The target was a DUF5680 domain-containing protein from the Terrabacteria group.

Target sequence: MVEFEKGDFLTFLLEAKRHTYAALGDAASVRPVLPGSRQLEWRDRAWLYRDIYFGMAFFVGQEVVSWQAQPVWSMAYAGGVIEELGGQAEKVGTIYAFLRRALRQVSAELPFRGPACWEEQDWRYINRVEGNLEVFQGEEEITAAGTVLYRLRYCGGFLR

Starting minibinder: NRRLDEEVQDIRQFIRGLYAYARRNNASPGDVRELERLERAFEPVAAEAAQPGADVDRLLAQLASIESKLNTLLFEMRLKEQQ

Backbone model:
């Protein structure tokens, strides 16, 4: 049986996401355990955050938080830029730059991805979630001038 | 301005990460030159952002443009790595 304070978990989760969402992943990047994937890790005392994913313009992955080497929480995700833009490096770069700025606004009130809404000019990030840390599902999207450019769905919760 | 300072710090960190990535993955000389060019474009924007009375909206737009190009470069380097 794994016991920890939920407040301590949330504090660590936000710290880990800020380090991995804000960084390129190079400082947090490690040799992946799955060939062809990329892996980011962040550690603080008995806590470990790990993000493993495949793909680039469209990607699928999973975040896992462990306490004392026991996995206790996870979030799976799948999404990316819309298919017609996937080969356009400049557009993908612009979309992901905006996404990183939005994700850096992660907070205790909505700790899964980014804020409910983040806007810059006619660019908009929206994040909608059902549930809570125990069990949740949600989706995020980016539009520019009303046109959807990026979508991602996610789900997760505490592990038992 | 807090947001402006945060964006400058984030981009500076991103550039450091790109240099480390480029070294680890033996990036082409052309990719390294592009990274160096973007860093040179970033430096005067960051310096102006530190000044009192900085034009926040204009500088945030300039930083966003640089960040887009840095992310484009990362995407291109990763594509070459998969070949």
């Amino acid at each position: 049986m794994v016991e920890f304070e939920k407040g301590d978990f949330l504090t660590f989760l936000l710290e880990a996401k800020r380090h991995t969402y804000a960084a390129l992943g190079d400082a947090a990047s490690v040799r992946p355990v799955l060939p062809g994937s990329r892996q980011l890790e962040w550690r603080d005392r008995a806590w470990l955050y790990r993000d493993i994913y495949f793909g680039m313009a469209f990607f699928v992955g999973q975040e896992v938080v462990s306490w004392q080497a026991q996995p206790v929480w996870s979030m799976a995700y799948a999404g990316g830029v819309i298919e017609e833009l996937g080969g356009q490096a400049e557009k993908v770069g612009t979309i992901y730059a905006f996404l990183r700025r939005a994700l850096r606004q992660v907070s205790a009130e909505l700790p899964f991805r980014g804020p409910a809404c983040w806007e810059e000019q006619d660019w908009r990030y929206i994040n909608r979630v059902e549930g809570n840390l125990e069990v949740f599902q949600g989706e995020e999207e980016i539009t520019a001038a009303g046109t959807v450019l990026y979508r991602l769905r996610y789900c997760g919760g505490f592990l038992r | 301005n807090r947001r402006l300072d945060e964006e400058v710090q984030d981009i500076r960190q991103f550039i450091r990460g790109l240099y480390a990535y480029a070294r680890r993955n033996n990036a082409s000389p052309g990719d390294v030159r592009e990274l160096e060019r973007l860093e040179r474009a970033f430096e005067p924007v960051a310096a102006e952002a530190a000044q009192p009375g900085a034009d926040v909206d204009r500088l945030l737009a300039q930083l966003a443009s640089i960040e887009s190009k840095l992310n484009t470069l990362l995407f291109e380097m990763r594509l070459k790595e998969q070949q």

All structures and binding outcomes here were computational predictions, and none was measured.

## Design 1

Changing the binder's aspartate 10 to serine, leucine 74 to tyrosine and phenylalanine 75 to serine was predicted to be harmless. Ser10 traded a salt bridge to the target's Arg104 for a hydrogen bond, and Tyr74 still lay against target Leu24. Ser75 lost target Met56 and Ala57, but new contacts from binder Arg78 and Leu79 may have compensated. The starting design was kept.

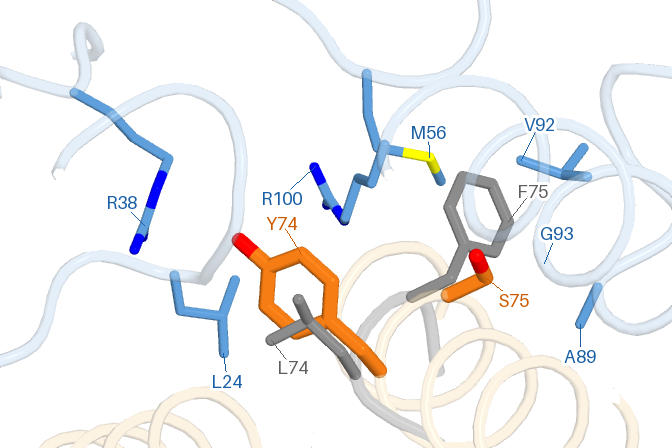
Phenylalanine 75 to serine and leucine 74 to tyrosine near target Leu24, Met56 and Val92, with old side chains gray, new ones orange and target residues blue. Here and below, any dashes link polar atoms that lie close in one sampled model; the discussion ignores those that don't recur across predictions.

## Design 2

Replacing threonine 72 with asparagine and glutamate 76 with isoleucine was predicted to weaken binding greatly. Both original residues had rested on the target's Ala89, and Thr72 had hydrogen-bonded to its backbone. Asn72 bonded to the backbone of target Glu90 instead, while Ile76 found no stable partner. Losing both contacts with Ala89 may have loosened this end of binder helix 3.

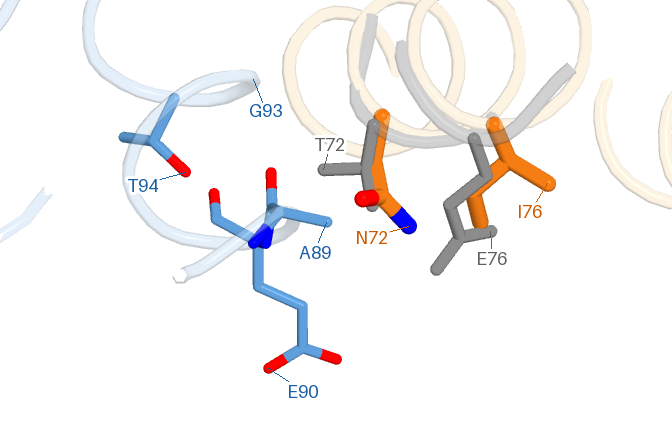
Threonine 72 to asparagine and glutamate 76 to isoleucine beside target Ala89 and Glu90.

## Design 3

With phenylalanine 14 changed to leucine and serine 68 to proline, the design was far inferior by the score. The Phe14 ring had reached the target's Leu24 and Arg100, whereas leucine only grazed Arg100. Pro68 kept target Thr94 and added Ala97, but proline cannot donate a backbone hydrogen bond and may have strained helix 3.

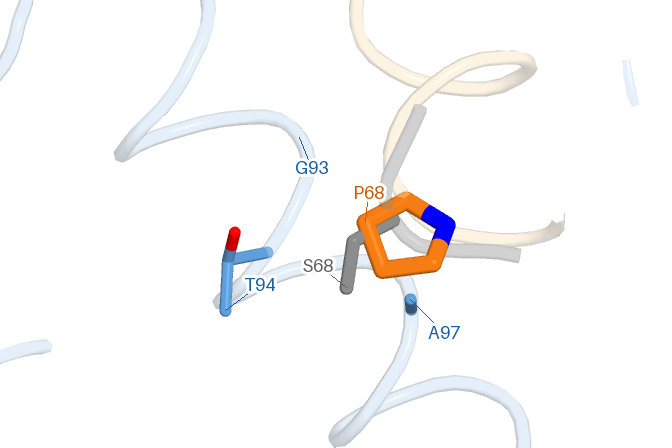
Serine 68 to proline, facing target Thr94 and Ala97.

## Design 4

Glycine 17 to lysine with glutamate 67 to asparagine was predicted to be very harmful. Glu67 had formed salt bridges with the target's Arg101 and Arg104, and neutral asparagine offered only a hydrogen bond to Arg100 in their place. Lys17 reached target Ala23, but binder Arg24 lost its salt bridge to target Asp26, and binder Asn71 its hydrogen bond to Arg100.

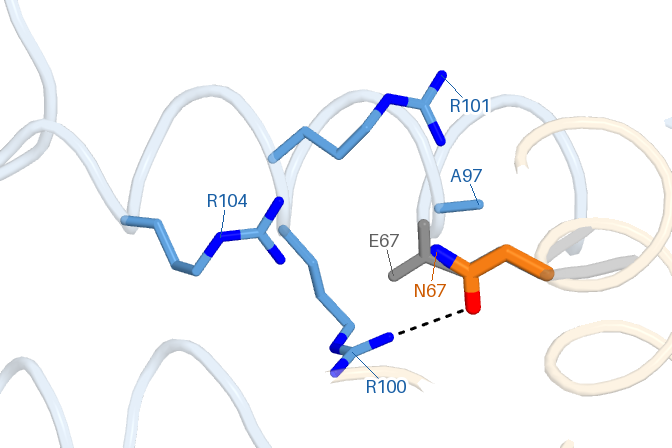
Glutamate 67 to asparagine near target Arg100, Arg101 and Arg104.

## Design 5

Changing glycine 17 to proline and glutamate 67 to glutamine was predicted to weaken binding sharply. Glutamine has nearly the shape of glutamate, yet it kept only the contact with target Ala97, which suggested that the charge mattered. Pro17 touched target Asp26 but could also have distorted helix 1.

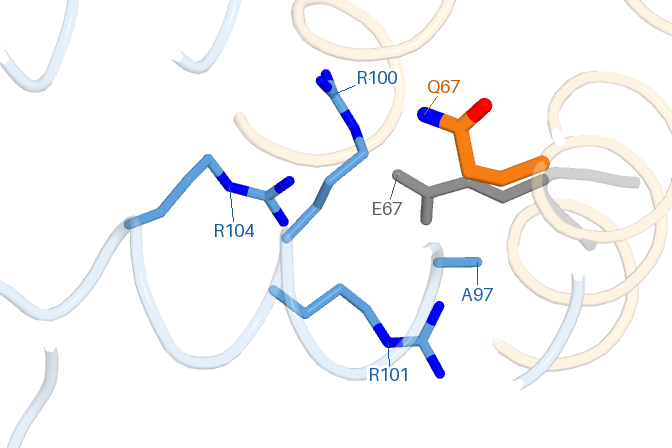
Glutamate 67 to glutamine near target Ala97, Arg101 and Arg104.

## Design 6

Glutamate 7 to glutamine, alanine 64 to glutamate and leucine 74 to alanine together gave a design much inferior by the score. Gln7 gave up the salt bridge to the target's Arg104. Glu64 reached target Arg101 but sat near the similarly charged Glu120, and the short Ala74 no longer covered target Leu24. Any of these could have contributed.

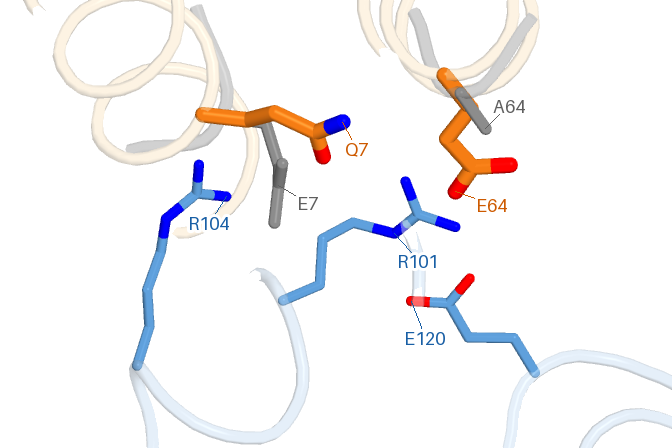
Glutamate 7 to glutamine and alanine 64 to glutamate, with target Arg101, Arg104 and Glu120.

## Design 7

Changing arginine 3 to lysine, serine 68 to proline and leucine 79 to methionine was predicted to be strongly harmful. Lys3 lost the salt bridge to the target's Glu120 and most of the contact with Trp118, while Met79 only brushed target Met56. As in design 3, a proline inside helix 3 was a plausible culprit.

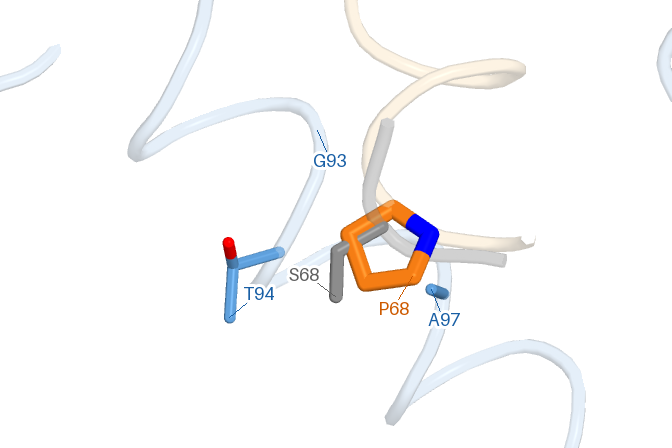
Serine 68 to proline alongside target Gly93, Thr94 and Ala97.

## Design 8

Glutamate 7 to aspartate, asparagine 71 to glutamine and leucine 74 to isoleucine left the score about level. Unlike Gln7 earlier, Asp7 preserved the charge and the salt bridge to target Arg104. The longer Gln71 exchanged a hydrogen bond to target Arg100 for contact with Tyr96, and Ile74 eased away from target Leu24. None was carried forward.

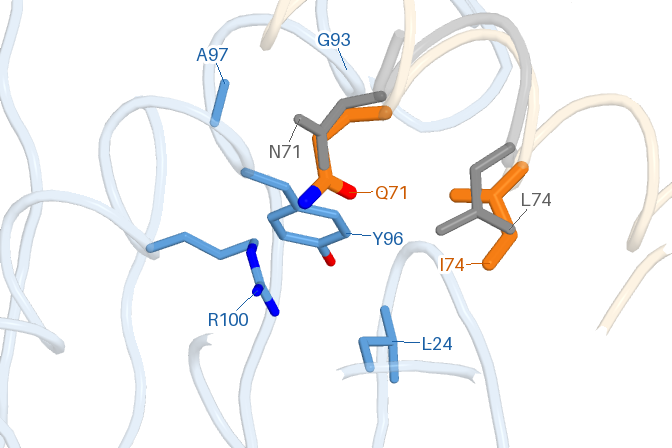
Asparagine 71 to glutamine and leucine 74 to isoleucine near target Leu24, Tyr96 and Arg100.

## Design 9

Changing aspartate 10 to alanine, asparagine 71 to glutamate and phenylalanine 75 to tyrosine was predicted to strengthen binding. Glu71 turned a hydrogen bond with the target's Arg100 into a salt bridge and also reached Tyr96. Tyr75 kept an aromatic ring against target Met56, Ala57, Ala89 and Val92. Ala10, a good helix former, still touched target Arg104 without the salt bridge.

Elsewhere, binder Phe14 drew back from Arg100, and binder Arg24 lost its pairing with target Asp26. No single replacement could be credited, and all three were carried into the best design so far.

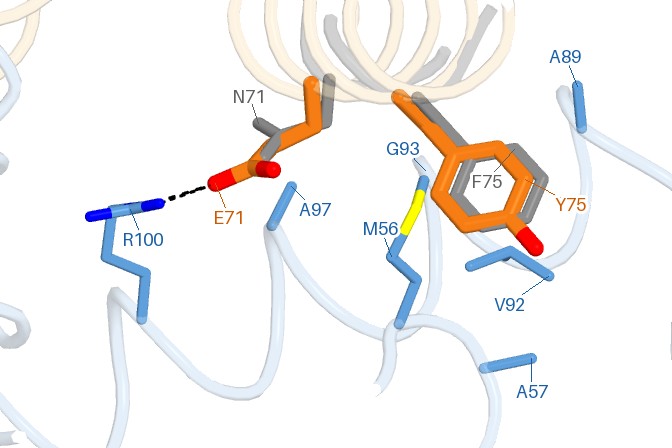
Phenylalanine 75 to tyrosine and asparagine 71 to glutamate, with target Met56, Val92 and Arg100.

## Design 10

Alanine 10 back to aspartate, glutamate 67 to tyrosine and glutamine 82 to valine made a design far inferior by the score to the best design so far. Asp10 regained its salt bridge to target Arg104, and position 82 stayed peripheral. Tyr67 hydrogen-bonded to target Arg100 and Arg104, but these bonds apparently could not substitute for glutamate's salt bridges.

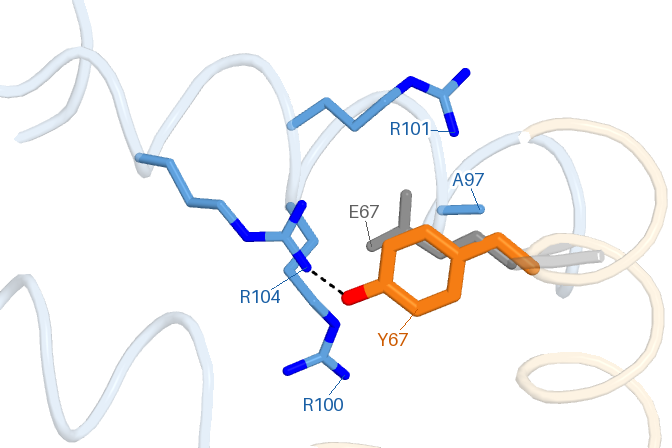
Glutamate 67 to tyrosine among target Arg100, Arg101 and Arg104.

## Design 11

A large weakening of binding was predicted for phenylalanine 14 to isoleucine, tyrosine 21 to glutamate and serine 68 to tyrosine. The binder could not be placed reliably, so there were no trustworthy new contacts to explain it. Ser68 had sat against the target's Thr94, where a bulky ring may not have fitted.

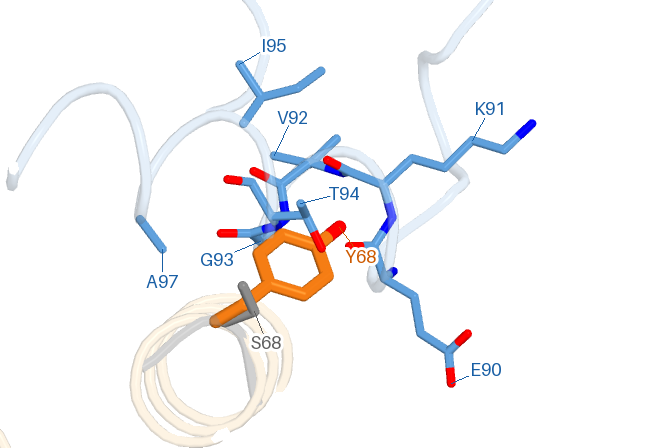
Serine 68 to tyrosine near target Gly93, Thr94 and Ala97, with the variant laid onto the earlier pose.

## Design 12

Changing glutamate 71 to glutamine and glutamate 76 to lysine was predicted to make little difference. Gln71 still touched the target's Arg100 but lost the salt bridge, while Lys76 formed a new one with target Glu90. The loss and gain may have cancelled, and neither replacement was kept.

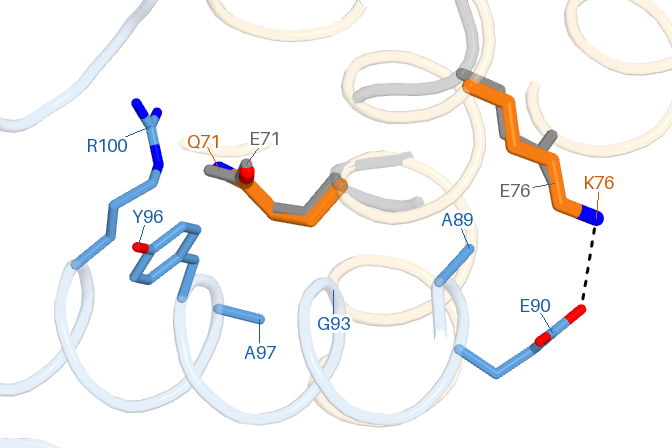
Glutamate 71 to glutamine and glutamate 76 to lysine, with target Glu90 and Arg100.

## Design 13

Phenylalanine 14 to isoleucine, glutamate 67 to tyrosine and serine 68 to tyrosine were together predicted to be highly harmful. The binder adopted a different pose, with Ile14 against target Gly25 and Tyr67 against Arg100, without the old salt bridges. Tyr68 moved from target Thr94 to the patch around Met56 and Val92, again suggesting that its original site lacked room.

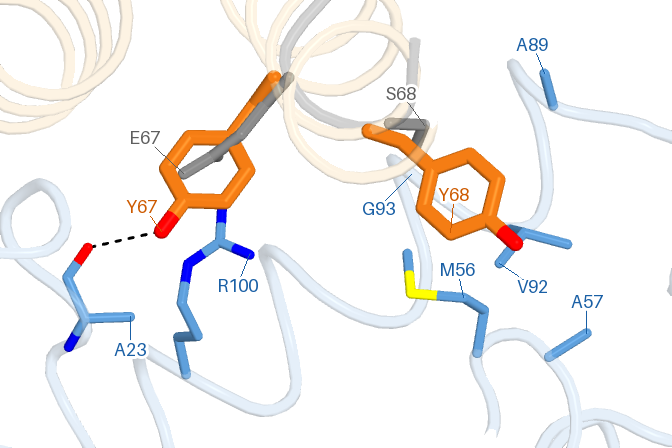
Serine 68 to tyrosine and glutamate 67 to tyrosine near target Met56, Val92 and Arg100, with the old binder laid onto the new pose.

## Design 14

With glycine 17 changed to alanine and glutamate 76 to lysine, the design was superior by the score. Lys76 stayed against the target's Ala89 and paired with Glu90, which suits a positive neighbor. Ala17 set a methyl group against target Leu24, which glycine had hardly reached, and may have steadied helix 1.

Along that helix, Phe14 regained target Arg100, Tyr21 met target Ala27, and Arg24 hydrogen-bonded to the Ala27 backbone. Neither replacement was tested alone, and both joined the best design so far.

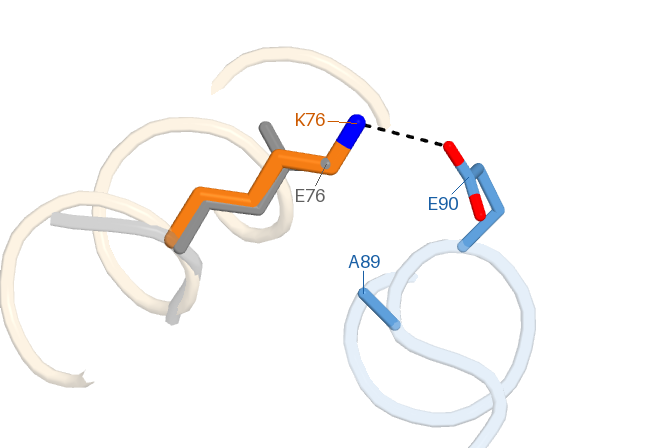
Glutamate 76 to lysine beside target Ala89 and Glu90.

## Design 15

Changing phenylalanine 14 to isoleucine, tyrosine 21 to leucine and threonine 72 to tyrosine was predicted to weaken binding substantially. Ile14 lost the target's Leu24 and only skimmed Arg100. Leu21 lost both the contact with target Ala27 and the hydrogen bond to Arg38, which had needed tyrosine's hydroxyl. Tyr72 kept the same partners as threonine, so the visible damage lay mainly on helix 1.

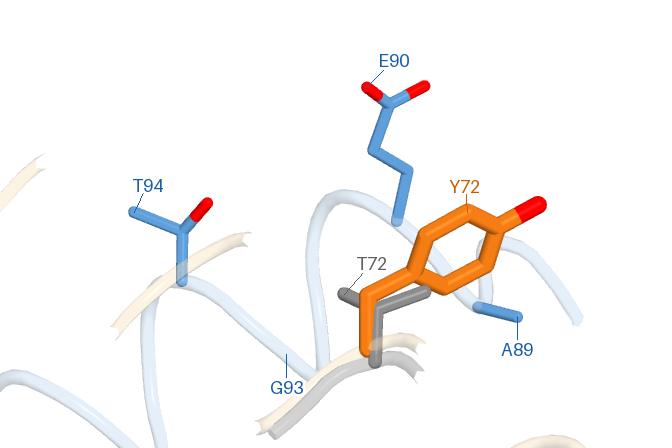
Threonine 72 to tyrosine next to target Ala89 and Glu90.

## Design 16

Lysine 76 to tyrosine with arginine 78 to glutamine was predicted to be harmful. Tyr76 could not keep the salt bridge to target Glu90. Gln78 removed a like-charge encounter with target Arg38, but sacrificed a salt bridge to Asp26 and a hydrogen bond to the Gly55 backbone. Both positive charges had therefore had acidic partners on the target.

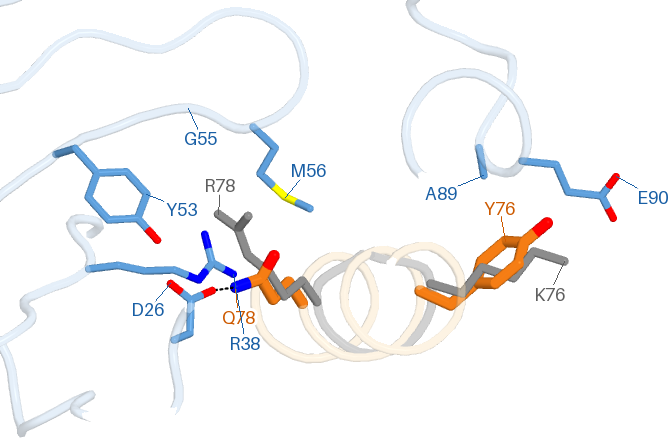
Arginine 78 to glutamine and lysine 76 to tyrosine, with target Asp26, Arg38 and Glu90.

## Design 17

Alanine 10 to glycine, tyrosine 21 to glutamine and leucine 79 to arginine yielded a design inferior by the score. Gly10 retained little contact with target Arg104 and may have made helix 1 more flexible. Gln21, like leucine before it, found no lasting partner, while Arg79 still rested on target Met56. A few new contacts elsewhere apparently did not compensate.

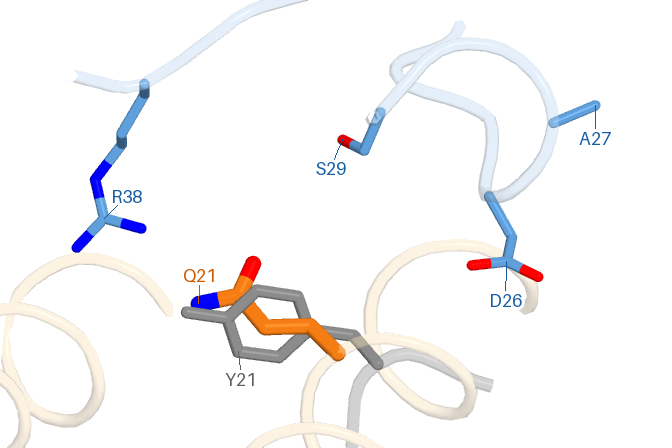
Tyrosine 21 to glutamine near target Ala27 and Arg38.

## Design 18

Changing arginine 3 to lysine and leucine 79 to isoleucine was predicted to be harmless. Lys3 kept the target's Trp118 and lost both the attraction to Glu120 and the repulsion from Arg101, while Ile79 had little contact with target Met56. This tolerance pointed further toward proline as the trouble in design 7. Neither replacement was kept.

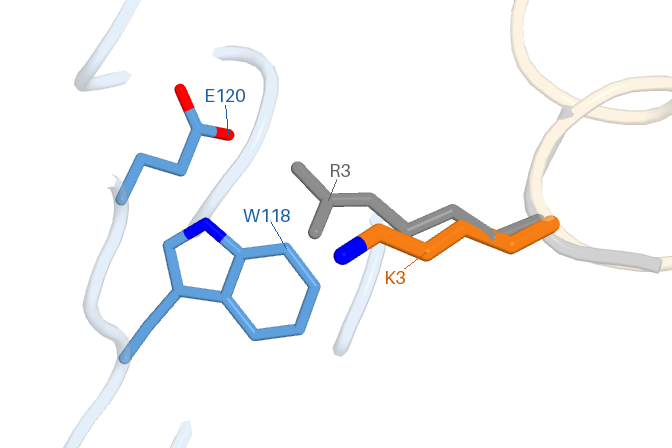
Arginine 3 to lysine beside target Trp118 and Glu120.

## What the predictions favored

Design 14 was the best overall, far superior to the start by the score and with a confidently predicted interface. It carried aspartate 10 to alanine, glycine 17 to alanine, asparagine 71 to glutamate, phenylalanine 75 to tyrosine and glutamate 76 to lysine.

Final sequence: NRRLDEEVQAIRQFIRALYAYARRNNASPGDVRELERLERAFEPVAAEAAQPGADVDRLLAQLASIESKLETLLYKMRLKEQQ

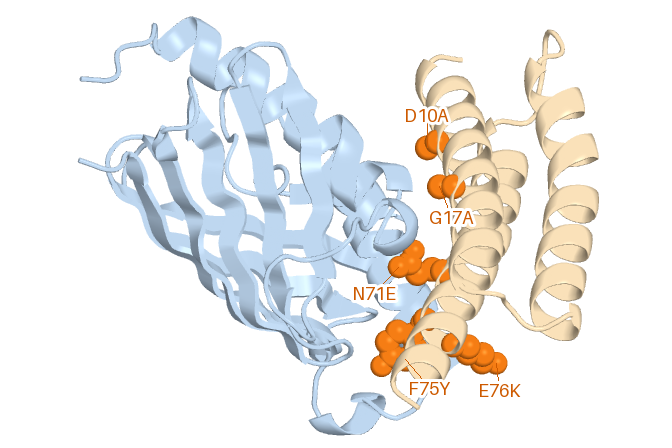
The final complex, with the target pale blue, the binder pale orange and side chains that differ from the start as orange spheres.

Because replacements always came in groups, preferences at single positions remained inferences. The predictions favored acidic residues at binder positions 7, 67 and 71, facing the target's Arg100, Arg101 and Arg104. Every design that neutralized Glu67 fared much worse, whereas the charge at position 10 was dispensable. Positive side chains suited positions 76 and 78, opposite target Glu90 and Asp26.

For packing, they favored Phe14 and a small Ala17 against target Leu24, and Tyr21 reaching target Ala27 and Arg38. Tyr75 covered target Met56 and Val92, although serine there was tolerated in one combination. Small polar residues, Ser68 and Thr72, suited the close approach to target Thr94 and Ala89. The predictions argued against proline inside the helices, bulk at position 68, aliphatic substitutes for Phe14 and any loss of the negative charge at position 67.